The target is a DUF6894 domain-containing protein from Bradyrhizobium: MPKYFFDHHSNTSIEIDDDGIDLPDVDAARRLALEALGQSVLDGAPRSLMGRLAIEVRDPHGPILRASATVVLEEL

Our starting binder is a nanobody, numbered sequentially along its chain: DVQLVESGGGLVQPGGSLRLSCAASESISGFFILAWYRQGPGEQRELVAVISIGSLQFYADSVKGRFTISRDNAKNMVYLLMSNLRPEDTAVYYCNRKNRGPWGQGTQVTVSS

In silico complex, binder last:
């Protein structure tokens, strides 16, 4: 069963995934990466986390994909 | 870390059904993934199913269409509904939030006529 690692990047930190997640294939990893990105936005809301957020997915051989978003809050 | 306790295993005939339960010692509402693994005699532990915090579900090919993973965050429970069981499904079943320890004791599922 392939293992995938989901590193969380923000303007303030990089959180390396040392544990990994077993998934049946790379399509599952793509879908989970997009969900993890959304969750990062939600987790950052209480701290008003802004800017670039990214999930970098690695397999045992290295990085294979990156999902990113930019959070902007404008005062009017 | 969080303790996860598996239950619901037993002896069942081929074609039968079982529902496995995994009780967590802490709230699971923030857990990004929860998963079921199994280990047959003399075999390595293998992934069975994964459920994400947003309820995306992923299955090993060997169980697709027969097994359903679910989570009940209000009860701090993860479930594995197993249908149309086969002798090849005989294993100790474990739940975990990441493929690393600590592992619980698991629950034995035996499919035999």
């Amino acid at each position: 069963m392939p293992k995938y690692f989901f590193d969380h990047h923000s303007n303030t930190s990089i959180e390396i995934d040392d544990d990994g997640i077993d998934l049946p294939d790379v399509d599952a990893a793509r879908r989970l990466a997009l969900e993890a990105l959304g969750q990062s936005v939600l987790d950052g809301a209480p701290r008003s986390l802004m800017g670039r957020l990214a999930i970098e997915v690695r397999d045992p051989h290295g990085p294979i994909l990156r999902a990113s978003a930019t959070v902007v809050l404008e005062e009017l | 870390d969080v303790q996860l306790v598996e239950s619901g295993g037993g002896l069942v005939q081929p074609g039968g059904s079982l529902r496995l339960s995994c009780a967590a010692s802490e709230s699971i509402s923030g857990f990004f993934i929860l998963a079921w693994y199994r280990q047959g005699p003399g075999e390595q532990r293998e992934l069975v199913a994964v459920i994400s915090i947003g309820s995306l579900q992923f299955y090993a090919d060997s169980v697709k269409g027969r097994f359903t993973i679910s989570r009940d965050n209000a009860k701090n429970m993860v479930y594995l509904l197993m249908s149309n069981l086969r002798p090849e499904d005989t294993a100790v079943y474990y739940c975990n939030r990441k493929n690393r320890g600590p592992w619980g004791q698991g629950t034995q599922v035996t499919v035999s006529s």

The site on the target pairs a helix face (A28, R31, L32, E35, A36, Q39) with a loop running from D19 to P24, with M1 and K3 nearby. All structures and binding outcomes here are computed, not measured. Every swap is made in the binder, and each mutant is compared with the template, the best design so far.

Briefly, what does S to T at position 55 do to binding?

Prediction: Essentially nothing. Both side chains at this CDR2 position only graze target E35, so the extra methyl group has little to work with. The template stays.

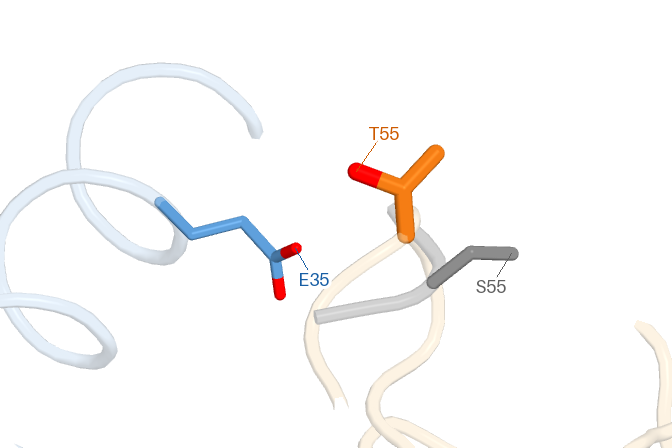
S to T at position 55 beside target E35, with the old side chain gray, the new one orange and the target blue. The close-ups each come from a single predicted structure, whose polar contacts are dashed; the discussion ignores those that don't recur across predictions.

Would F to G at position 32 be worth keeping?

Prediction: No, binding declines. In CDR1, the phenyl ring rests against target I21, L32 and A36, a nonpolar patch spanning loop and helix. Glycine leaves that patch and merely brushes E35. The binder repositions and its I53 picks up target E35, apparently too little compensation.

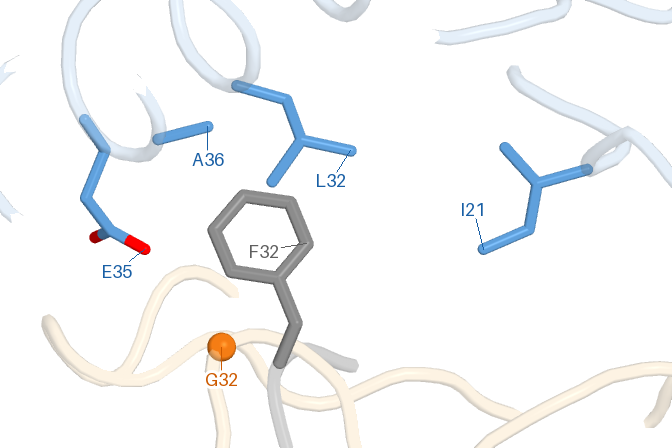
F to G at position 32, with target I21, L32, E35 and A36.

Does affinity rise or fall with F to E at position 32 plus L to H at position 56?

Prediction: It falls. Glutamate hydrogen-bonds to target H8 and keeps A36, but gives up I21 and L32. In CDR2, histidine hydrogen-bonds to target R31 but leaves E35, and CDR3 loses bonds to the target loop. The new polar bonds seem a poor trade, though neither swap can be blamed alone.

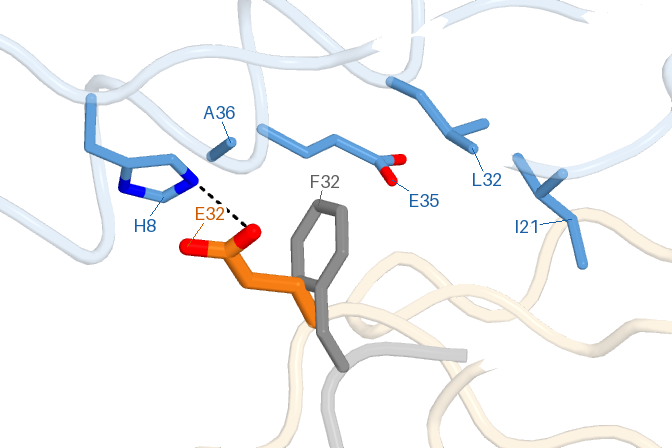
F to E at position 32, with target H8, I21, L32, E35 and A36.

Would K to S at position 98 hurt the binder's grip?

Prediction: No, it improves it. This CDR3 lysine forms a salt bridge with target D19. Serine instead touches target I21 and hydrogen-bonds to the backbone of D22. Binder R100 trades its own D19 bridge for a bond to the G20 backbone, while binder N99 loses its bond to D22. A close fit to the loop's backbone may matter more than charge pairing. This mutant becomes the template.

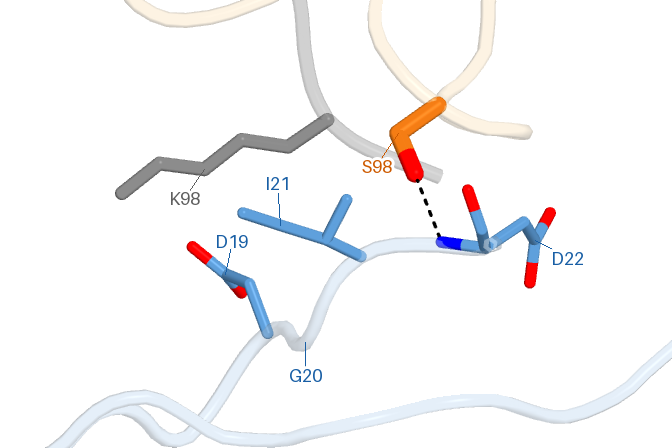
K to S at position 98, with target D19, G20, I21 and D22.

Where does G to Y at position 54 belong: stronger binder, weaker binder or no change?

Prediction: Weaker binder. This CDR2 glycine bonds to target E35 through its backbone. Tyrosine lies against E35, A36 and Q39 but loses that hydrogen bond, which is probably worth more than the added surface.

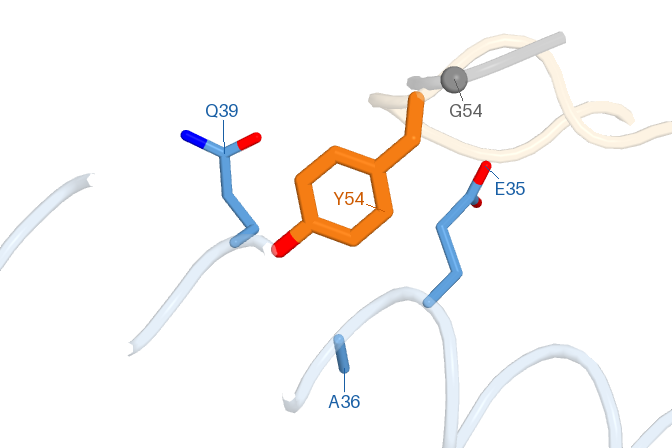
G to Y at position 54, with target E35, A36 and Q39.

How does L to V at position 56 affect binding?

Prediction: Adversely. Leucine lies along target R31 and E35, whose side chains offer nonpolar stems. Valine, a carbon shorter, seems to lack the reach, leaving R31 and scarcely meeting E35. Binder Y37, L47 and V50 also shed contacts, although R100 regains its salt bridge.

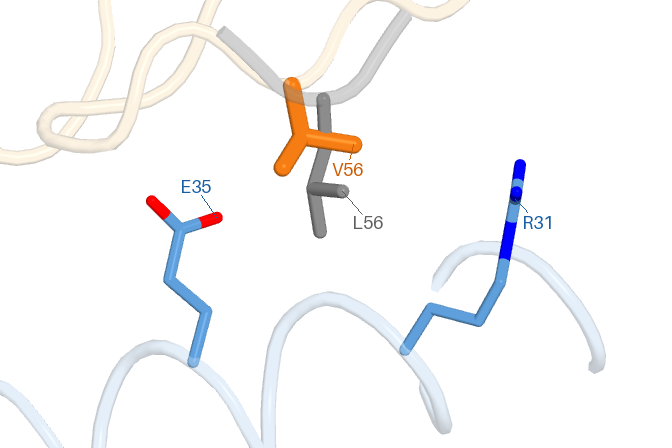
L to V at position 56, with target R31 and E35.

If we adopt F to I at position 58, is it worth keeping?

Prediction: No, binding declines sharply. This CDR2 ring spans target L23 and P24 in the loop and A28, R31 and L32 in the helix. Isoleucine misses the last two, the binder settles differently, and its Y37 loses a hydrogen bond to target D22. Being nonpolar appears insufficient without the ring's breadth.

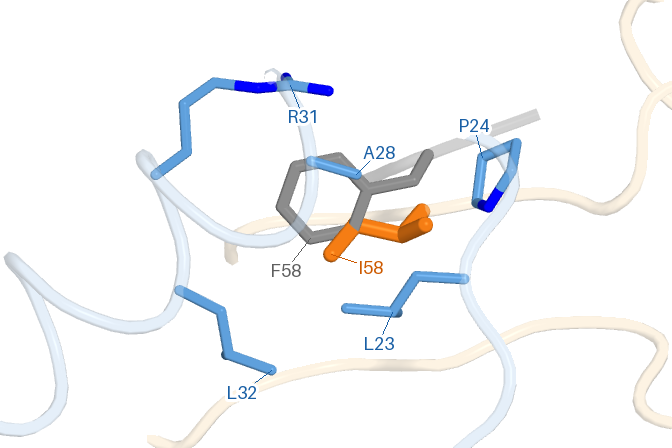
F to I at position 58, with target L23, P24, A28, R31 and L32.

Does the mutant with G to D at position 101 gain or lose affinity?

Prediction: It gains. Neither residue at this CDR3 position holds a lasting contact with the target, and a few contacts elsewhere disappear, including binder S98 with target I21. The contacts do not explain the gain. We carry D101 forward in the template.

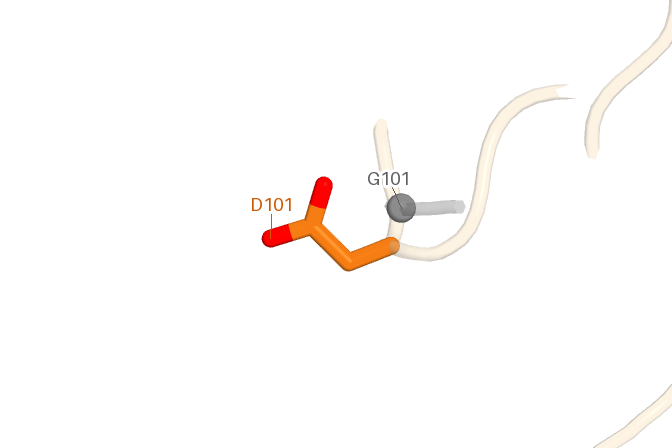
G to D at position 101, with no target residue near enough to draw.

Would I to M at position 33, together with Y to M at position 59, hurt the grip?

Prediction: Yes, badly. In CDR1, isoleucine touches target I21 and L32, while methionine keeps only I21. At CDR2 position 59, both residues just skim target P24. So small a change in contacts hardly accounts for the drop, and we cannot separate the swaps.

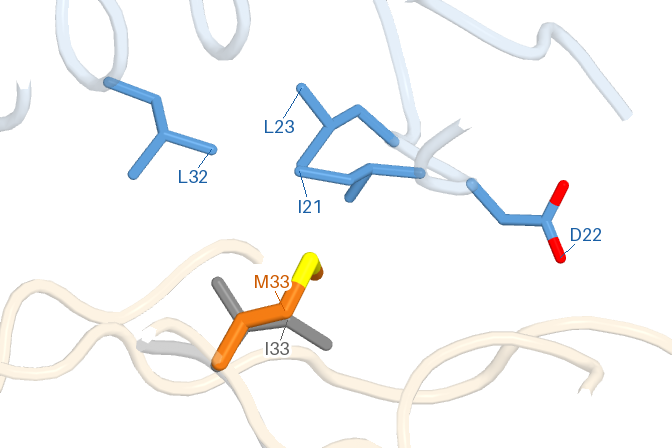
I to M at position 33, with target I21, D22, L23 and L32.

Stronger, weaker or unchanged: which bin takes S to Y at position 55 with R to K at position 100?

Prediction: About unchanged. Tyrosine, like serine, stays at the fringe of target E35. Lysine makes a salt bridge with target D19, which the template's arginine only grazes, yet the pair brings no clear benefit. We keep the template.

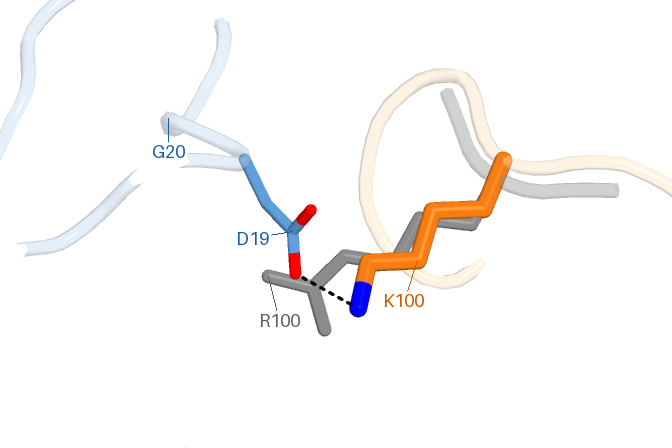
R to K at position 100, with target D19 and G20.

Briefly, what do I to W at position 33 and L to F at position 56 do to binding?

Prediction: They impair it greatly. The mutant cannot be placed reliably on the target, so its contacts are unknown. The original side chains already meet target I21 and L32, and R31 and E35, respectively, so either larger ring may cause crowding.

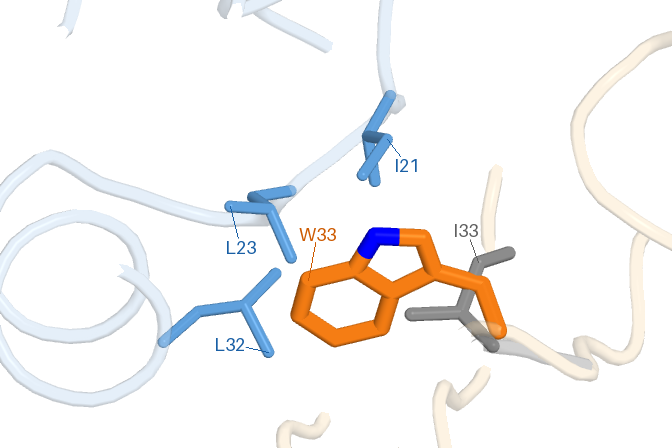
I to W at position 33, overlaid on the template's pose, with target I21, L23 and L32.

Is I to L at position 53, combined with R to E at position 100, worth adopting?

Prediction: No, binding drops steeply. In CDR2, isoleucine only skims target E35 and Q39, whereas leucine leans on Q39 and bonds to E35 through its backbone. Glutamate, however, puts a negative charge beside target D19, and binder S98 loses its bond to the D22 backbone. Repulsion is a plausible cause, though it is not tested alone.

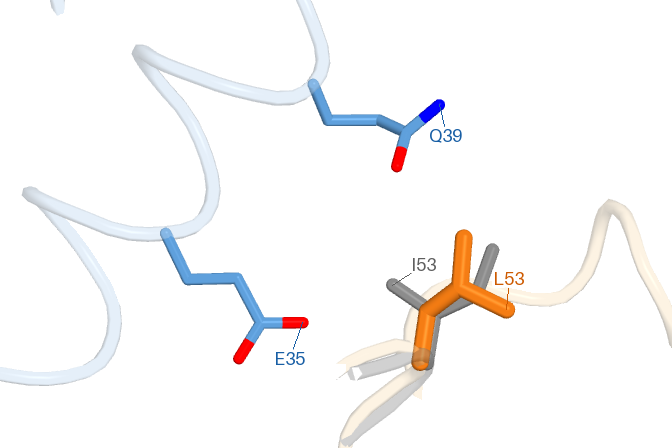
I to L at position 53, with target E35 and Q39.

Is affinity gained or lost with F to V at position 32 and L to I at position 56?

Prediction: Much is lost, and no dependable binding arrangement emerges. Valine may cover too little of target I21, L32 and A36, and isoleucine's early branch may fit poorly along R31 and E35. Either could be responsible.

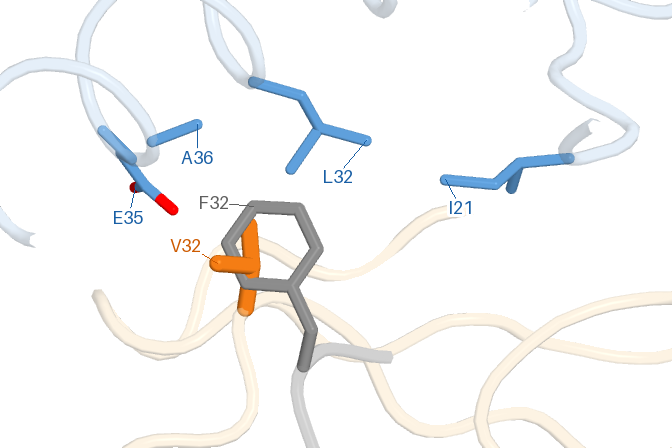
F to V at position 32, with target I21, L32, E35 and A36.

Would S to P at position 52 weaken the binder's hold?

Prediction: Yes, severely, leaving its placement uncertain. This CDR2 serine hydrogen-bonds to target E35. Proline has no hydroxyl and restricts the backbone, so it may both remove the bond and distort CDR2.

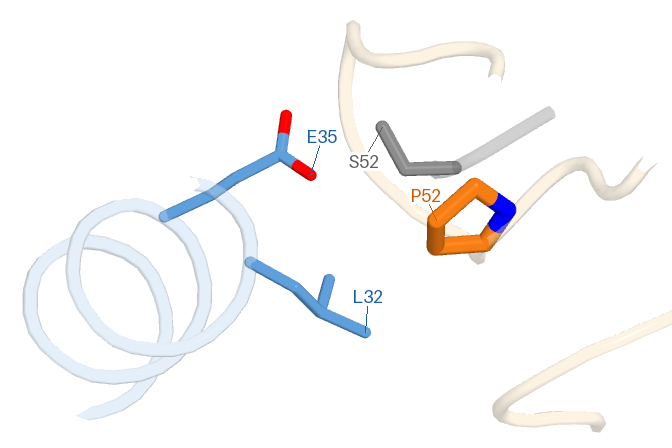
S to P at position 52, with target L32 and E35.

How would you sort V to W at position 50: stronger, weaker or no change?

Prediction: Much weaker. Valine, at the base of CDR2, sits against target L23. With tryptophan, the model finds no trustworthy fit, suggesting too little room for a double ring.

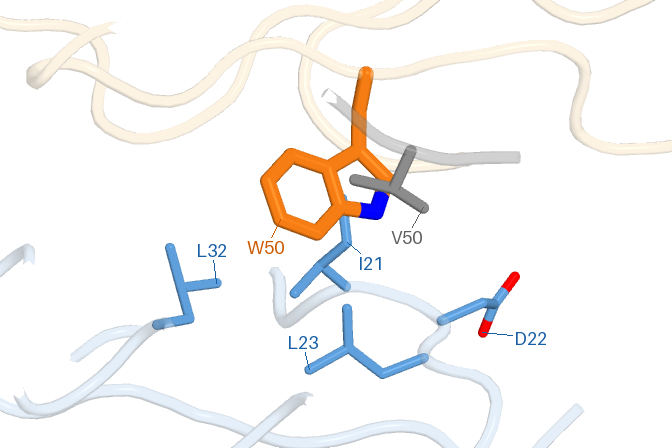
V to W at position 50, with target I21, D22, L23 and L32.

In short, what does N to H at position 99 mean for binding?

Prediction: A large loss. Both CDR3 residues make only glancing contact with target K3 and D22. However, binder S98 loses its bond to the D22 backbone, and binder V50 leaves L23. The damage may be indirect, with histidine unseating its neighbors.

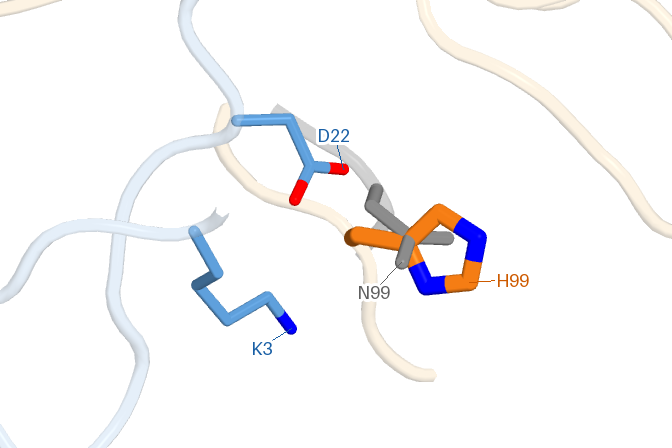
N to H at position 99, with target K3 and D22.

Would I to V at position 33, paired with I to L at position 53, be worth keeping?

Prediction: Yes, binding improves. Valine keeps target I21 and releases L32, while position 53 still only skims E35 and Q39. Binder F32 now reaches target E35, and binder S98 regains I21. A smaller residue at 33 may let its neighbors settle, but neither swap earns the credit alone. Both join the template. L53's presence here also strengthens our suspicion of E100 in the earlier pair.

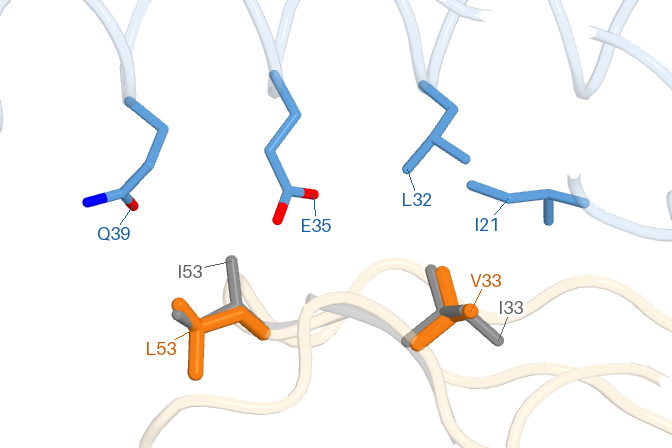
I to V at position 33 and I to L at position 53, with target I21, L32, E35 and Q39.

Does affinity go up or down with F to H at position 32 and L to F at position 56?

Prediction: Far down, with no reliable placement to inspect. Histidine brings polarity to a position that covers target I21, L32, E35 and A36, and phenylalanine may be too bulky beside R31 and E35. Their effects cannot be separated.

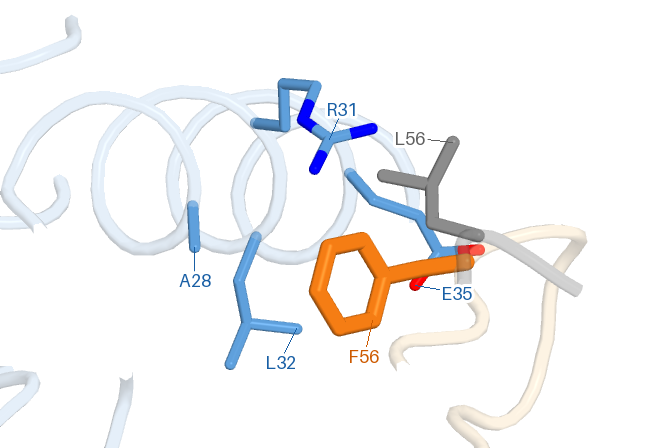
L to F at position 56, with target A28, R31, L32 and E35.

The best design overall carries I to V at position 33, I to L at 53, K to S at 98 and G to D at 101. It is predicted to bind far better than the start, with moderate confidence in the modelled interface.

Its sequence is: DVQLVESGGGLVQPGGSLRLSCAASESISGFFVLAWYRQGPGEQRELVAVISLGSLQFYADSVKGRFTISRDNAKNMVYLLMSNLRPEDTAVYYCNRSNRDPWGQGTQVTVSS

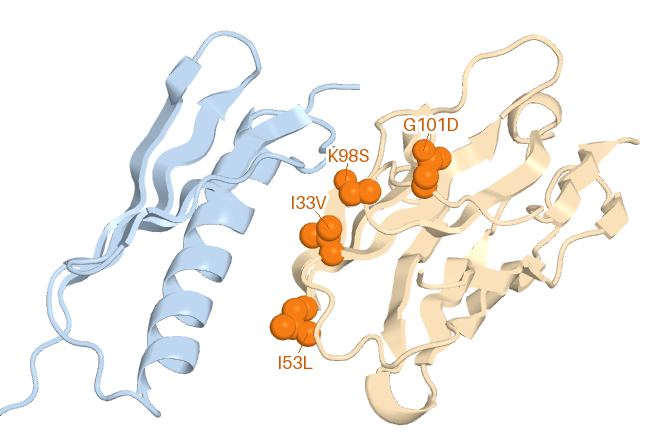
The final complex, with the target pale blue, the binder pale orange and side chains that differ from the start as orange spheres.

So what does this target want? The predictions favor phenylalanine at binder positions 32 and 58, covering the nonpolar surface between helix and loop, with leucine at 56 along target R31 and E35. Compact valines at 33 and 50 meet target I21 and L23, and framework L47 adds cover over M1 and D22 to P24.

Around that core, they favor hydrogen bonds: binder S52 and the G54 backbone to target E35, and binder Y37 and S98 to the side chain and backbone of target D22. Arginine or lysine suits position 100 near target D19, though a salt bridge alone is no assurance of gain. Position 55 appears tolerant, N99 is best retained, and D101 helps for reasons the contacts do not show.

The predictions argue against shrinking 32, 56 or 58, adding large rings at 50 or 54, and putting proline at 52. With less certainty, since these come from paired swaps, they also discourage polar residues at 32, bulk at 33 or 56, and a negative charge facing target D19.